# Mutations in a minibinder against a YqiA/YcfP family hydrolase

The target was a YqiA/YcfP family alpha/beta fold hydrolase from *Mammaliicoccus sciuri*.

Target sequence: MGWGVGREERHFLKDYSEIAQQVTQALQIESQNVVYCGSSAGGFMSMYLATLHKGTTAVVNNPQCYVDRYDKVNVEKLYNKIFPNRSRDYIKKQYALRLSITSLFRKQKYVPKIYYIQNRLCETDMTRHFDPFCSFLNKYEINSSNIKFILYNNKKLGHNPISREATVNFVNQVLEDKLVIAEF

Starting binder sequence: MKRIELDLGDLSISVTSGNARLVIDPDDGRLVFFFPPSFDDSDETEELLELAKEVIESIRRRIR

Folding the sequences together gives this model.
Amino acid sequence: MGWGVGREERHFLKDYSEIAQQVTQALQIESQNVVYCGSSAGGFMSMYLATLHKGTTAVVNNPQCYVDRYDKVNVEKLYNKIFPNRSRDYIKKQYALRLSITSLFRKQKYVPKIYYIQNRLCETDMTRHFDPFCSFLNKYEINSSNIKFILYNNKKLGHNPISREATVNFVNQVLEDKLVIAEF
Amino acid sequence: MKRIELDLGDLSISVTSGNARLVIDPDDGRLVFFFPPSFDDSDETEELLELAKEVIESIRRRIR
């Protein structure tokens, strides 16, 4: 698990963004026609790239918003690999912008267009990511007018994303400005 | 298995390292990047990022 944090000296998300922006430029595709799509850690990365690539859109399903709020064992393994000689307090203070999507919004003074698709019945996602995400936006008065929250209730799915077919159909509707909310 | 495939007929790009995959799927005037639910920040991923940058330079020479 990595969330694109990369190495202490090299932020992989910046590399992903450079690649994505160079491809977009080479193909002469306007930013409003670019979508970053993902779930869980891929959702975090998608929102991050959409923030760096101004004018693009993120479509995310059950994303993490805060790396340090993921499962402690996996987070500890990540920090030991990426920041091998740093205390946890040092990491949280010095690298907050790599680890928190709302800290990035605040630093950039920009929130991209986001379709935030979330299963309300996944309590872990709600308590660790969705609720703190919304609370942060309110606390710091961050303009969230670009964010559309799409909440569904599916006990069987839990943390698992909606189907690939539903995801692709949703993304296509977003790109065509013809969004029709389907049952998940 | 590390694999980079470039097909310039319909311009399809797929970059793979182990279980990590970056799929770039352009469609006439639109572009979607799909990220899997988990990514590794591995040495293999770092190598993949360097190779992807080289592929992009090749694409730039072939597209106006």
């Amino acid at each position: 698990m990595g969330w694109g944090v990369g190495r202490e000296e090299r932020h992989f998300l910046k590399d992903y963004s450079e690649i994505a922006q160079q491809v977009t430029q080479a193909l002469q595709i306007e930013s409003q026609n670019v979508v970053y799509c993902g779930s869980s850690a891929g959702g975090f990365m998608s929102m991050y790239l959409a923030t760096l690539h101004k004018g693009t859109t993120a479509v995310v399903n059950n994303p993490q918003c805060y790396v340090d709020r993921y499962d402690k064992v996996n987070v500890e393994k990540l920090y030991n690999k990426i920041f091998p000689n740093r205390s946890r307090d040092y990491i949280k203070k010095q690298y907050a912008l790599r680890l928190s999507i709302t800290s990035l919004f605040r630093k950039q003074k920009y929130v991209p267009k986001i379709y935030y698709i979330q299963n309300r019945l996944c309590e872990t996602d709600m308590t660790r990511h969705f609720d703190p995400f919304c609370s942060f936006l309110n606390k710091y008065e961050i303009n969230s007018s670009n964010i559309k929250f799409i909440l569904y209730n599916n006990k069987k799915l839990g943390h698992n994303p909606i189907s690939r077919e539903a995801t692709v159909n949703f993304v296509n509707q977003v790109l065509e400005d013809k969004l029709v909310i389907a049952e998940f | 298995m590390k694999r980079i495939e470039l097909d310039l007929g319909d311009l399809s790009i797929s970059v793979t390292s182990g279980n990590a995959r970056l799929v770039i799927d352009p469609d006439d005037g639109r572009l979607v990047f799909f990220f899997p639910p988990s990514f590794d920040d591995s040495d293999e991923t770092e190598e993949l990022l360097e190779l992807a940058k080289e592929v992009i330079e090749s694409i730039r020479r072939r597209i106006r």

Binding was never measured, and all structures and outcomes described here are computational predictions.

## 1. Phe35Ile and Pro37Ala

Phe35, in the binder's fourth strand, lay against target Tyr36, Gly42, Met45 and Leu49, while binder Pro37, in the following loop, shared a backbone hydrogen bond with target Ala41. The double mutation left predicted affinity about unchanged and was not kept. Ile35 retained a backbone bond to target Cys37 but traded target Tyr36 and Leu49 for Ser46, and Ala37 only grazed the surface.

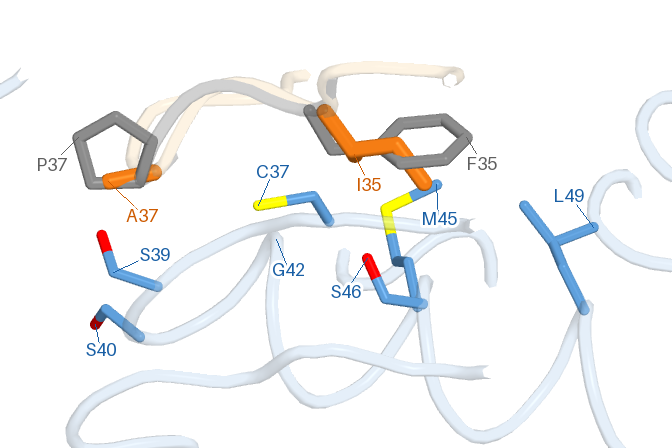
Phe35Ile and Pro37Ala near target Cys37, Gly42, Met45, Ser46 and Leu49, with old side chains gray, new ones orange and target residues blue. Only one of the repeated predictions is pictured each time, with dashes for its possible hydrogen bonds; the text counts only contacts that most of the models share.

## 2. Ile24Lys and Ala52Ser

Ile24, in the binder's third strand, touched target Val23, and Ala52, in its helix, touched target Ile19. This design came out behind the starting binder in the prediction. It had no reliable pose. Both mutations put polar groups against aliphatic side chains, so either could have been responsible.

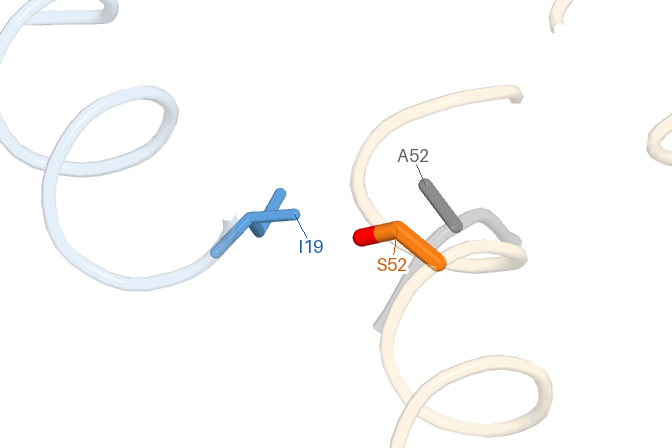
Ala52Ser beside target Ile19.

## 3. Phe33His and Asp41Glu

Binder Phe33 packed against target Ala20, Val34 and Tyr36, and its backbone paired with target Val35 and Cys37. Asp41, in the binder's loop, hydrogen-bonded to the target backbone from Gly4 to Gly6. Together the mutations were expected to reduce affinity. The complex could not be modelled with confidence; a polar ring in a hydrophobic site or an overlong acid might account for the loss.

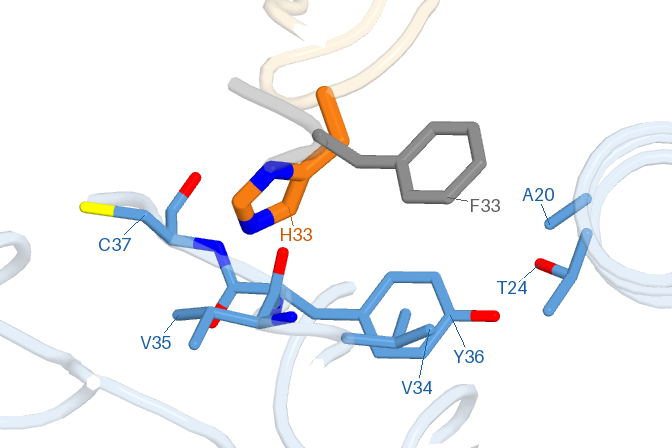
Phe33His, overlaid on the earlier pose, with target Ala20, Thr24 and Val34 to Cys37.

## 4. Ile59Asn

Ile59, in the binder's helix, made only glancing contact with target Ala26. The prediction put the asparagine design behind. Its placement was uncertain, and so slight a contact explained little, although asparagine may have weakened the helix or its packing within the binder.

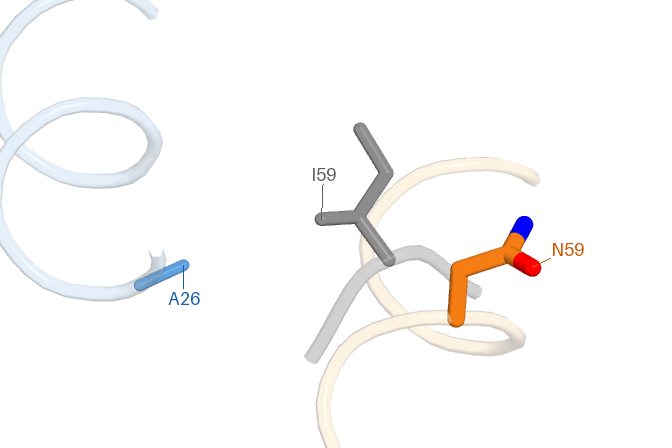
Ile59Asn, overlaid on the earlier pose, near target Ala26.

## 5. Asp40Ala

The binder's loop residue Asp40 just brushed target Met1 and Gly2. Replacing it with alanine was expected to reduce affinity, and the starting binder remained the running best. No dependable pose emerged, and the contacts offered no explanation.

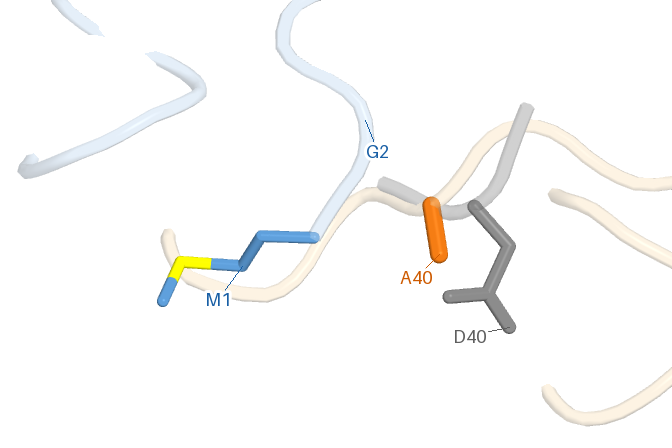
Asp40Ala near target Met1 and Gly2.

## 6. Arg30Lys

Arg30, in the binder's fourth strand, rested on target Leu175 and formed a salt bridge with target Glu176. The lysine design came out ahead in the prediction and became the running best. Lys30 kept the leucine contact but lost the salt bridge, which was therefore apparently dispensable. Elsewhere, binder Phe35 and Ser42 gained packing on target Tyr16 and Phe12, respectively, while the loop prolines lost backbone bonds. These mixed changes did not clearly explain the gain.

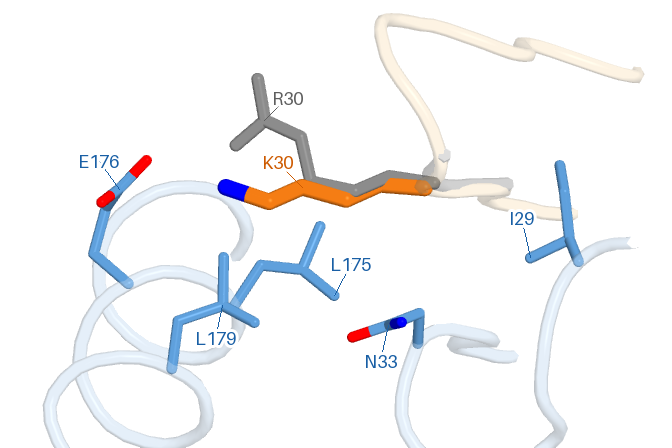
Arg30Lys with target Ile29, Asn33, Leu175, Glu176 and Leu179.

## 7. Asp40Ala with Lys30 in place

In the running best, binder Asp40 lightly touched target Met1, Gly2, Trp3 and Tyr16. Alanine again came out behind in the prediction. The pose was once more unreliable, and the repeated loss suggested that the aspartate helped shape the binder's own loop.

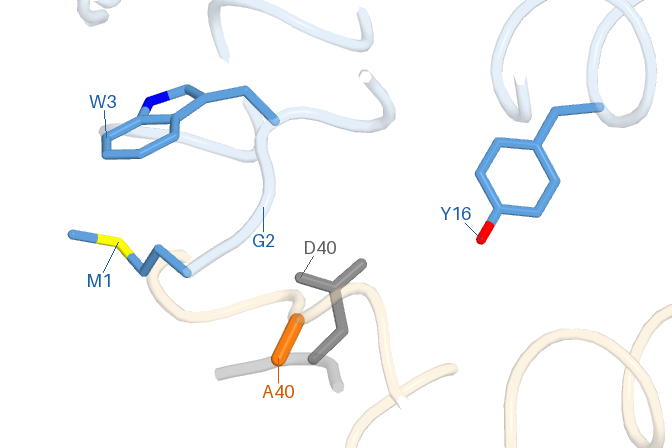
Asp40Ala near target Met1, Gly2, Trp3 and Tyr16.

## 8. Leu22Thr

Leu22, in the binder's third strand, packed against target Tyr16. Threonine was expected to reduce affinity sharply and was discarded. No trustworthy pose was obtained. The shorter, more polar side chain may have left a gap beside the tyrosine or in the binder's core.

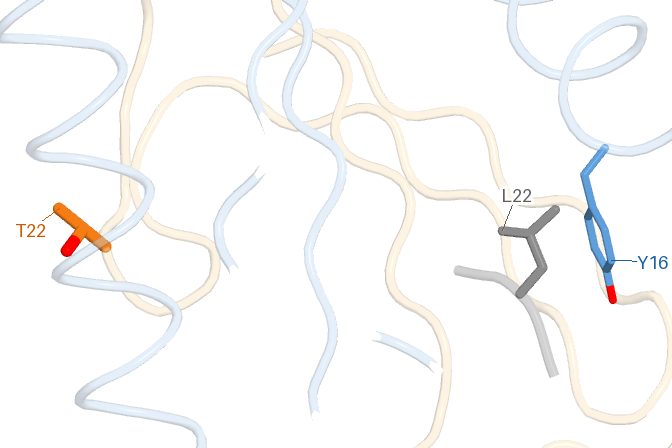
Leu22Thr, overlaid on the earlier pose, beside target Tyr16.

## 9. Thr45Glu and Ile56Leu

In the binder's helix, Thr45 contacted target Phe12 and Tyr16, and Ile56 contacted target Ile19 and Gln22. The pair was expected to enhance affinity, and both were carried forward. Glu45 packed against target Gly2 and Phe12 and hydrogen-bonded to the backbone of target Gly4, while its own backbone bonded to target Tyr16. Leu56 lay on target Gln22 and Val23, and the loop prolines regained their backbone bonds. Glutamate's reach to the target's N-terminal loop plausibly helped, but neither mutation was tested alone.

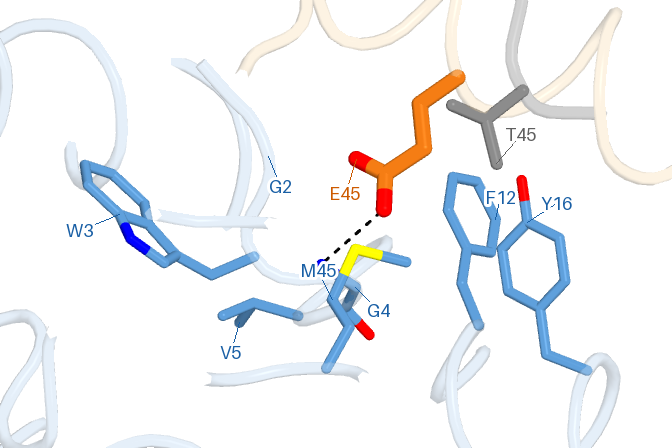
Thr45Glu with target Gly2 to Val5, Phe12, Tyr16 and Met45.

## 10. Leu6Met

Leu6, in the binder's first strand, had no consistent contact with the target. The methionine design came out about level in the prediction and was not adopted. Met6 also stayed off the interface, which probably explained the indifference.

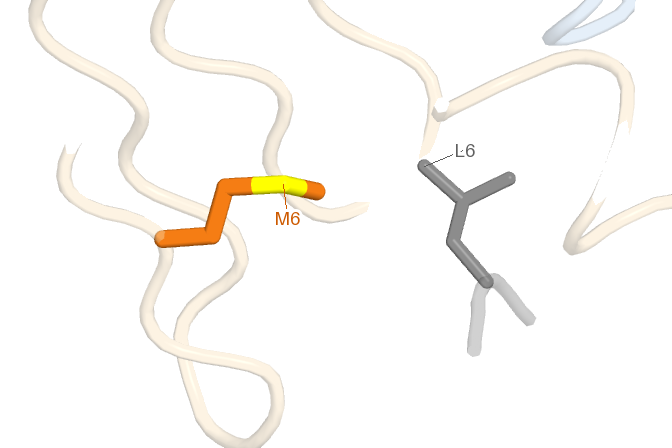
Leu6Met, with the old binder overlaid on the new pose and no target residue near enough to draw.

## 11. Phe34Tyr

Phe34, in the binder's fourth strand, sat against target Cys37 and Val168. Tyrosine came out ahead in the prediction and joined the running best. It kept the same partners, and no new hydrogen bond appeared, so the contacts left the benefit unexplained.

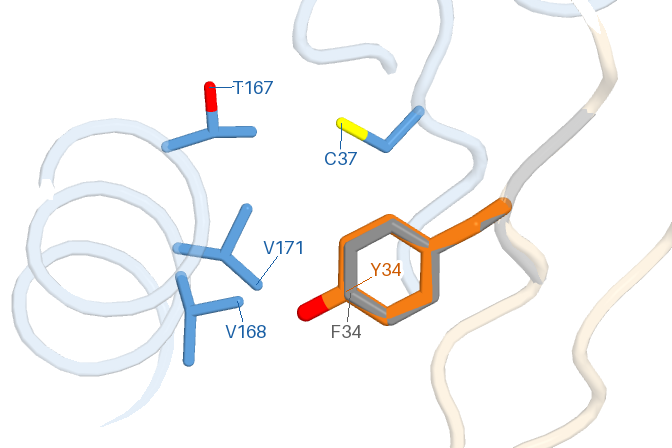
Phe34Tyr with target Cys37, Thr167, Val168 and Val171.

## 12. Ser42Val

Ser42, at the start of the binder's helix, now only skimmed target Met1, Phe12 and Lys81. An enhancement of affinity was expected for valine, which was retained. Val42 packed against target Arg7, Phe12, Lys81 and Ile82, and binder Asp43 gained a salt bridge with target Arg7. The branched hydrophobic side chain probably filled space that serine had left open.

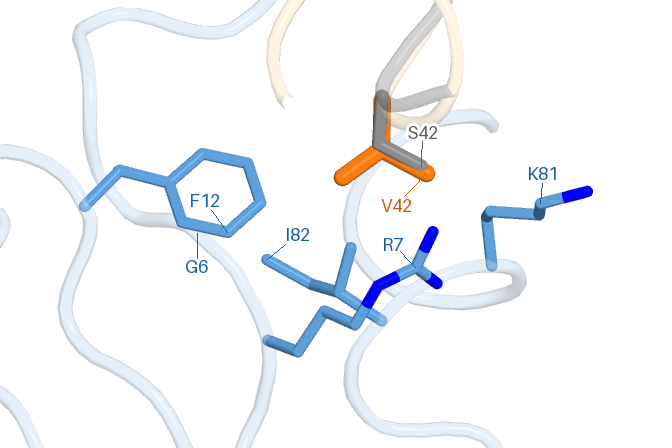
Ser42Val among target Gly6, Arg7, Phe12, Lys81 and Ile82.

## 13. Gly9Tyr and Ala52Phe

Gly9 lay in a binder loop with no steady target contact, and binder Ala52 touched target Ile19. With both mutations the design came out ahead in the prediction, becoming the running best. Tyr9 remained off the interface, whereas Phe52 spread over target Tyr16, Ile19 and Ala20. Fuller coverage of this hydrophobic helix face was the likelier cause, though a contribution from Tyr9 could not be excluded.

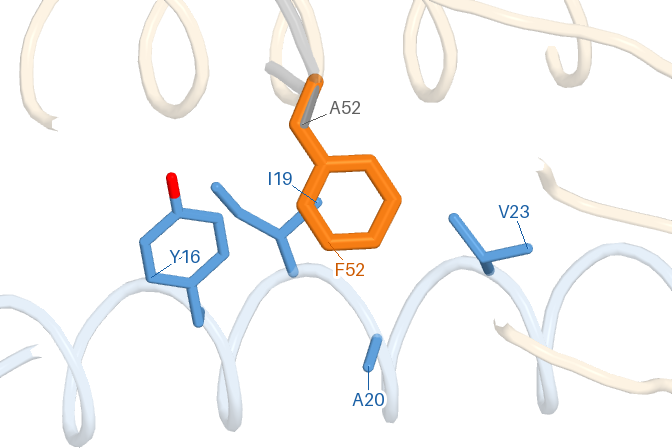
Ala52Phe with target Tyr16, Ile19, Ala20 and Val23.

## 14. Phe35Ile

Binder Phe35 now contacted target Tyr16, Tyr36, Gly42, Met45 and Leu49. The isoleucine design came out far behind in the prediction. Ile35 touched target Gly42, Met45 and Ser46 but reached neither tyrosine nor Leu49. The same mutation had been tolerated alongside Pro37Ala in design 1, so the ring may have mattered more in the remodelled interface, or Ala37 may have compensated earlier.

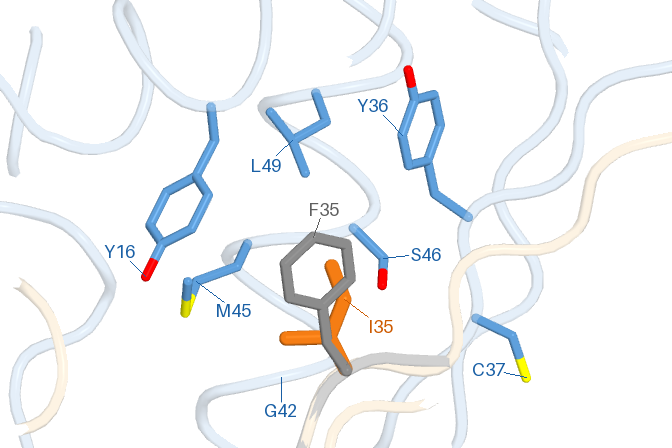
Phe35Ile with target Tyr16, Tyr36, Cys37, Gly42, Met45, Ser46 and Leu49.

## 15. Ser38Asp and Phe39Gly

In the binder's loop, Ser38 grazed target Met1 and Ala41, while Phe39 packed on target Met45 and shared a backbone hydrogen bond with target Met1. A large reduction in affinity was expected, and neither mutation was kept. Asp38 scarcely met the target, Gly39 had no stable contact, and binder Leu31 and Phe33 lost some packing. Removal of the ring was a plausible cause, although this design could not separate the two mutations.

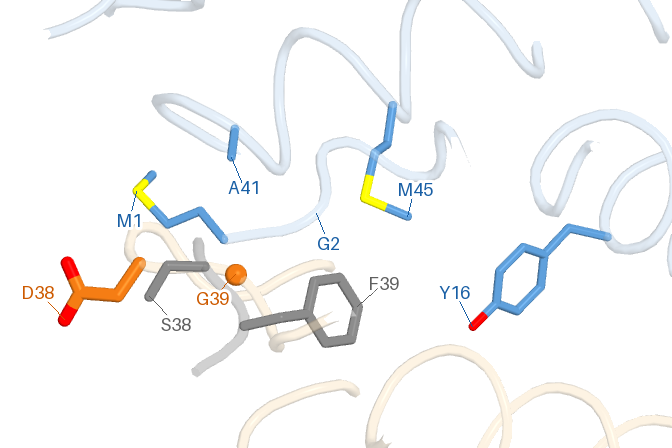
Ser38Asp and Phe39Gly near target Met1, Gly2, Tyr16, Ala41 and Met45.

## 16. Leu31Ile

Binder Leu31 touched target Thr24 and Ile29, and its backbone paired with target Asn33 and Val35. Isoleucine made little difference to predicted affinity, so leucine stayed. Ile31 preserved the pairing and exchanged target Thr24 for Val34, suggesting that either aliphatic shape fitted.

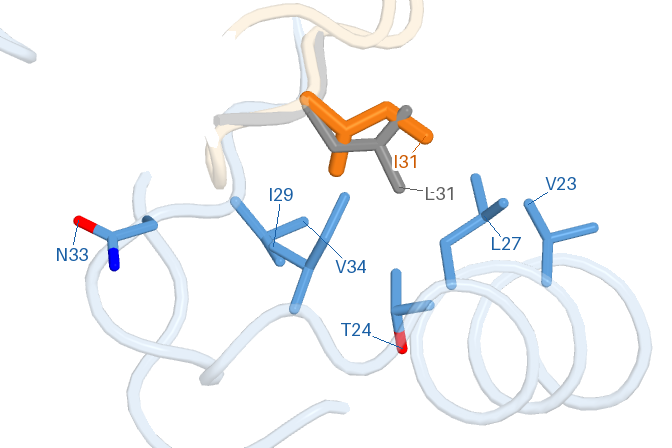
Leu31Ile with target Val23, Thr24, Leu27, Ile29, Asn33 and Val34.

## 17. Phe39Gly

Binder Phe39, which contacted target Met1 and Met45, was this time mutated alone. The prediction placed the design far behind the running best. Gly39 lost the packing and the backbone bond, only brushing target Met1. This mutation thus sufficed for a large loss without Ser38Asp, probably by removing a hydrophobic anchor and loosening the loop.

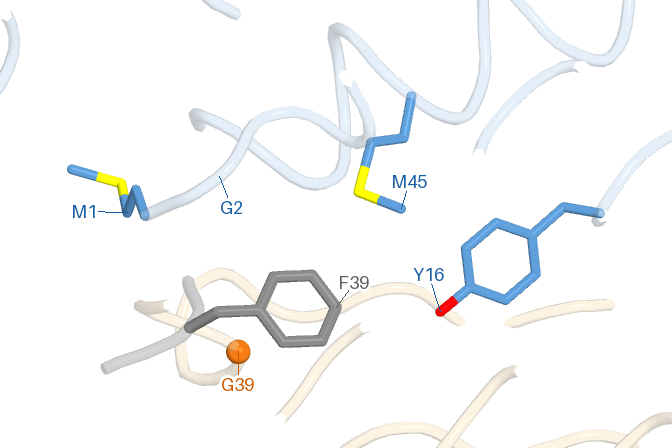
Phe39Gly near target Met1, Gly2, Tyr16 and Met45.

## What the predictions favored

Design 13 was the best overall, carrying Gly9Tyr, Arg30Lys, Phe34Tyr, Ser42Val, Thr45Glu, Ala52Phe and Ile56Leu. It came out far ahead of the starting binder in the prediction, with a confidently modelled interface.

Final binder sequence: MKRIELDLYDLSISVTSGNARLVIDPDDGKLVFYFPPSFDDVDEEEELLELFKEVLESIRRRIR

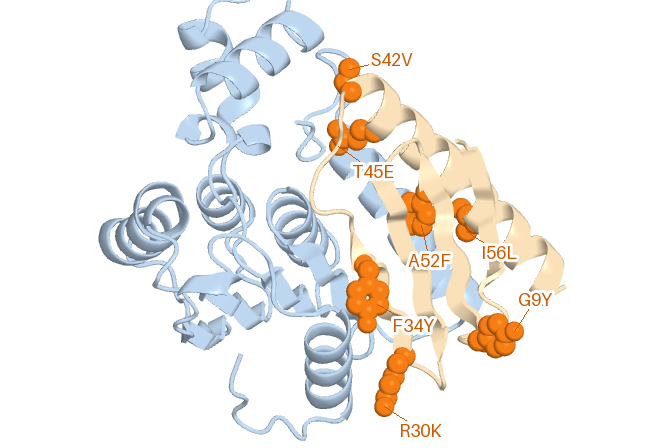
The final complex, with the target pale blue, the binder pale orange and side chains that differ from the start as orange spheres.

The predictions favored a binder strand paired through its backbone with target Asn33 to Cys37 and lined with hydrophobic side chains: leucine or isoleucine at 31, phenylalanine at 33 and 35, and tyrosine at 34. Lysine was preferred to arginine at 30. In the following loop, they favored Phe39 against target Met45, and Asp40 despite its sparse contacts.

Along the binder's helix, the favored arrangement placed a small hydrophobic residue at 42, between target Phe12 and Ile82, and larger ones at 49, 52 and 56, along the target helix from Tyr16 to Val23. Glu45 reached the target's N-terminal backbone, while the acids at binder positions 43, 46 and 50 met the basic patch of target Arg7 and Arg10. Support for Glu45, Phe52 and Leu56 came only from paired mutations.

The changes most strongly disfavored were loss of the ring at binder position 39 or, in the final interface, at 35, and threonine at 22. Asparagine at 59 and alanine at 40 were also disfavored, as were the pairs that brought polar residues to the hydrophobic positions 24, 33 and 52.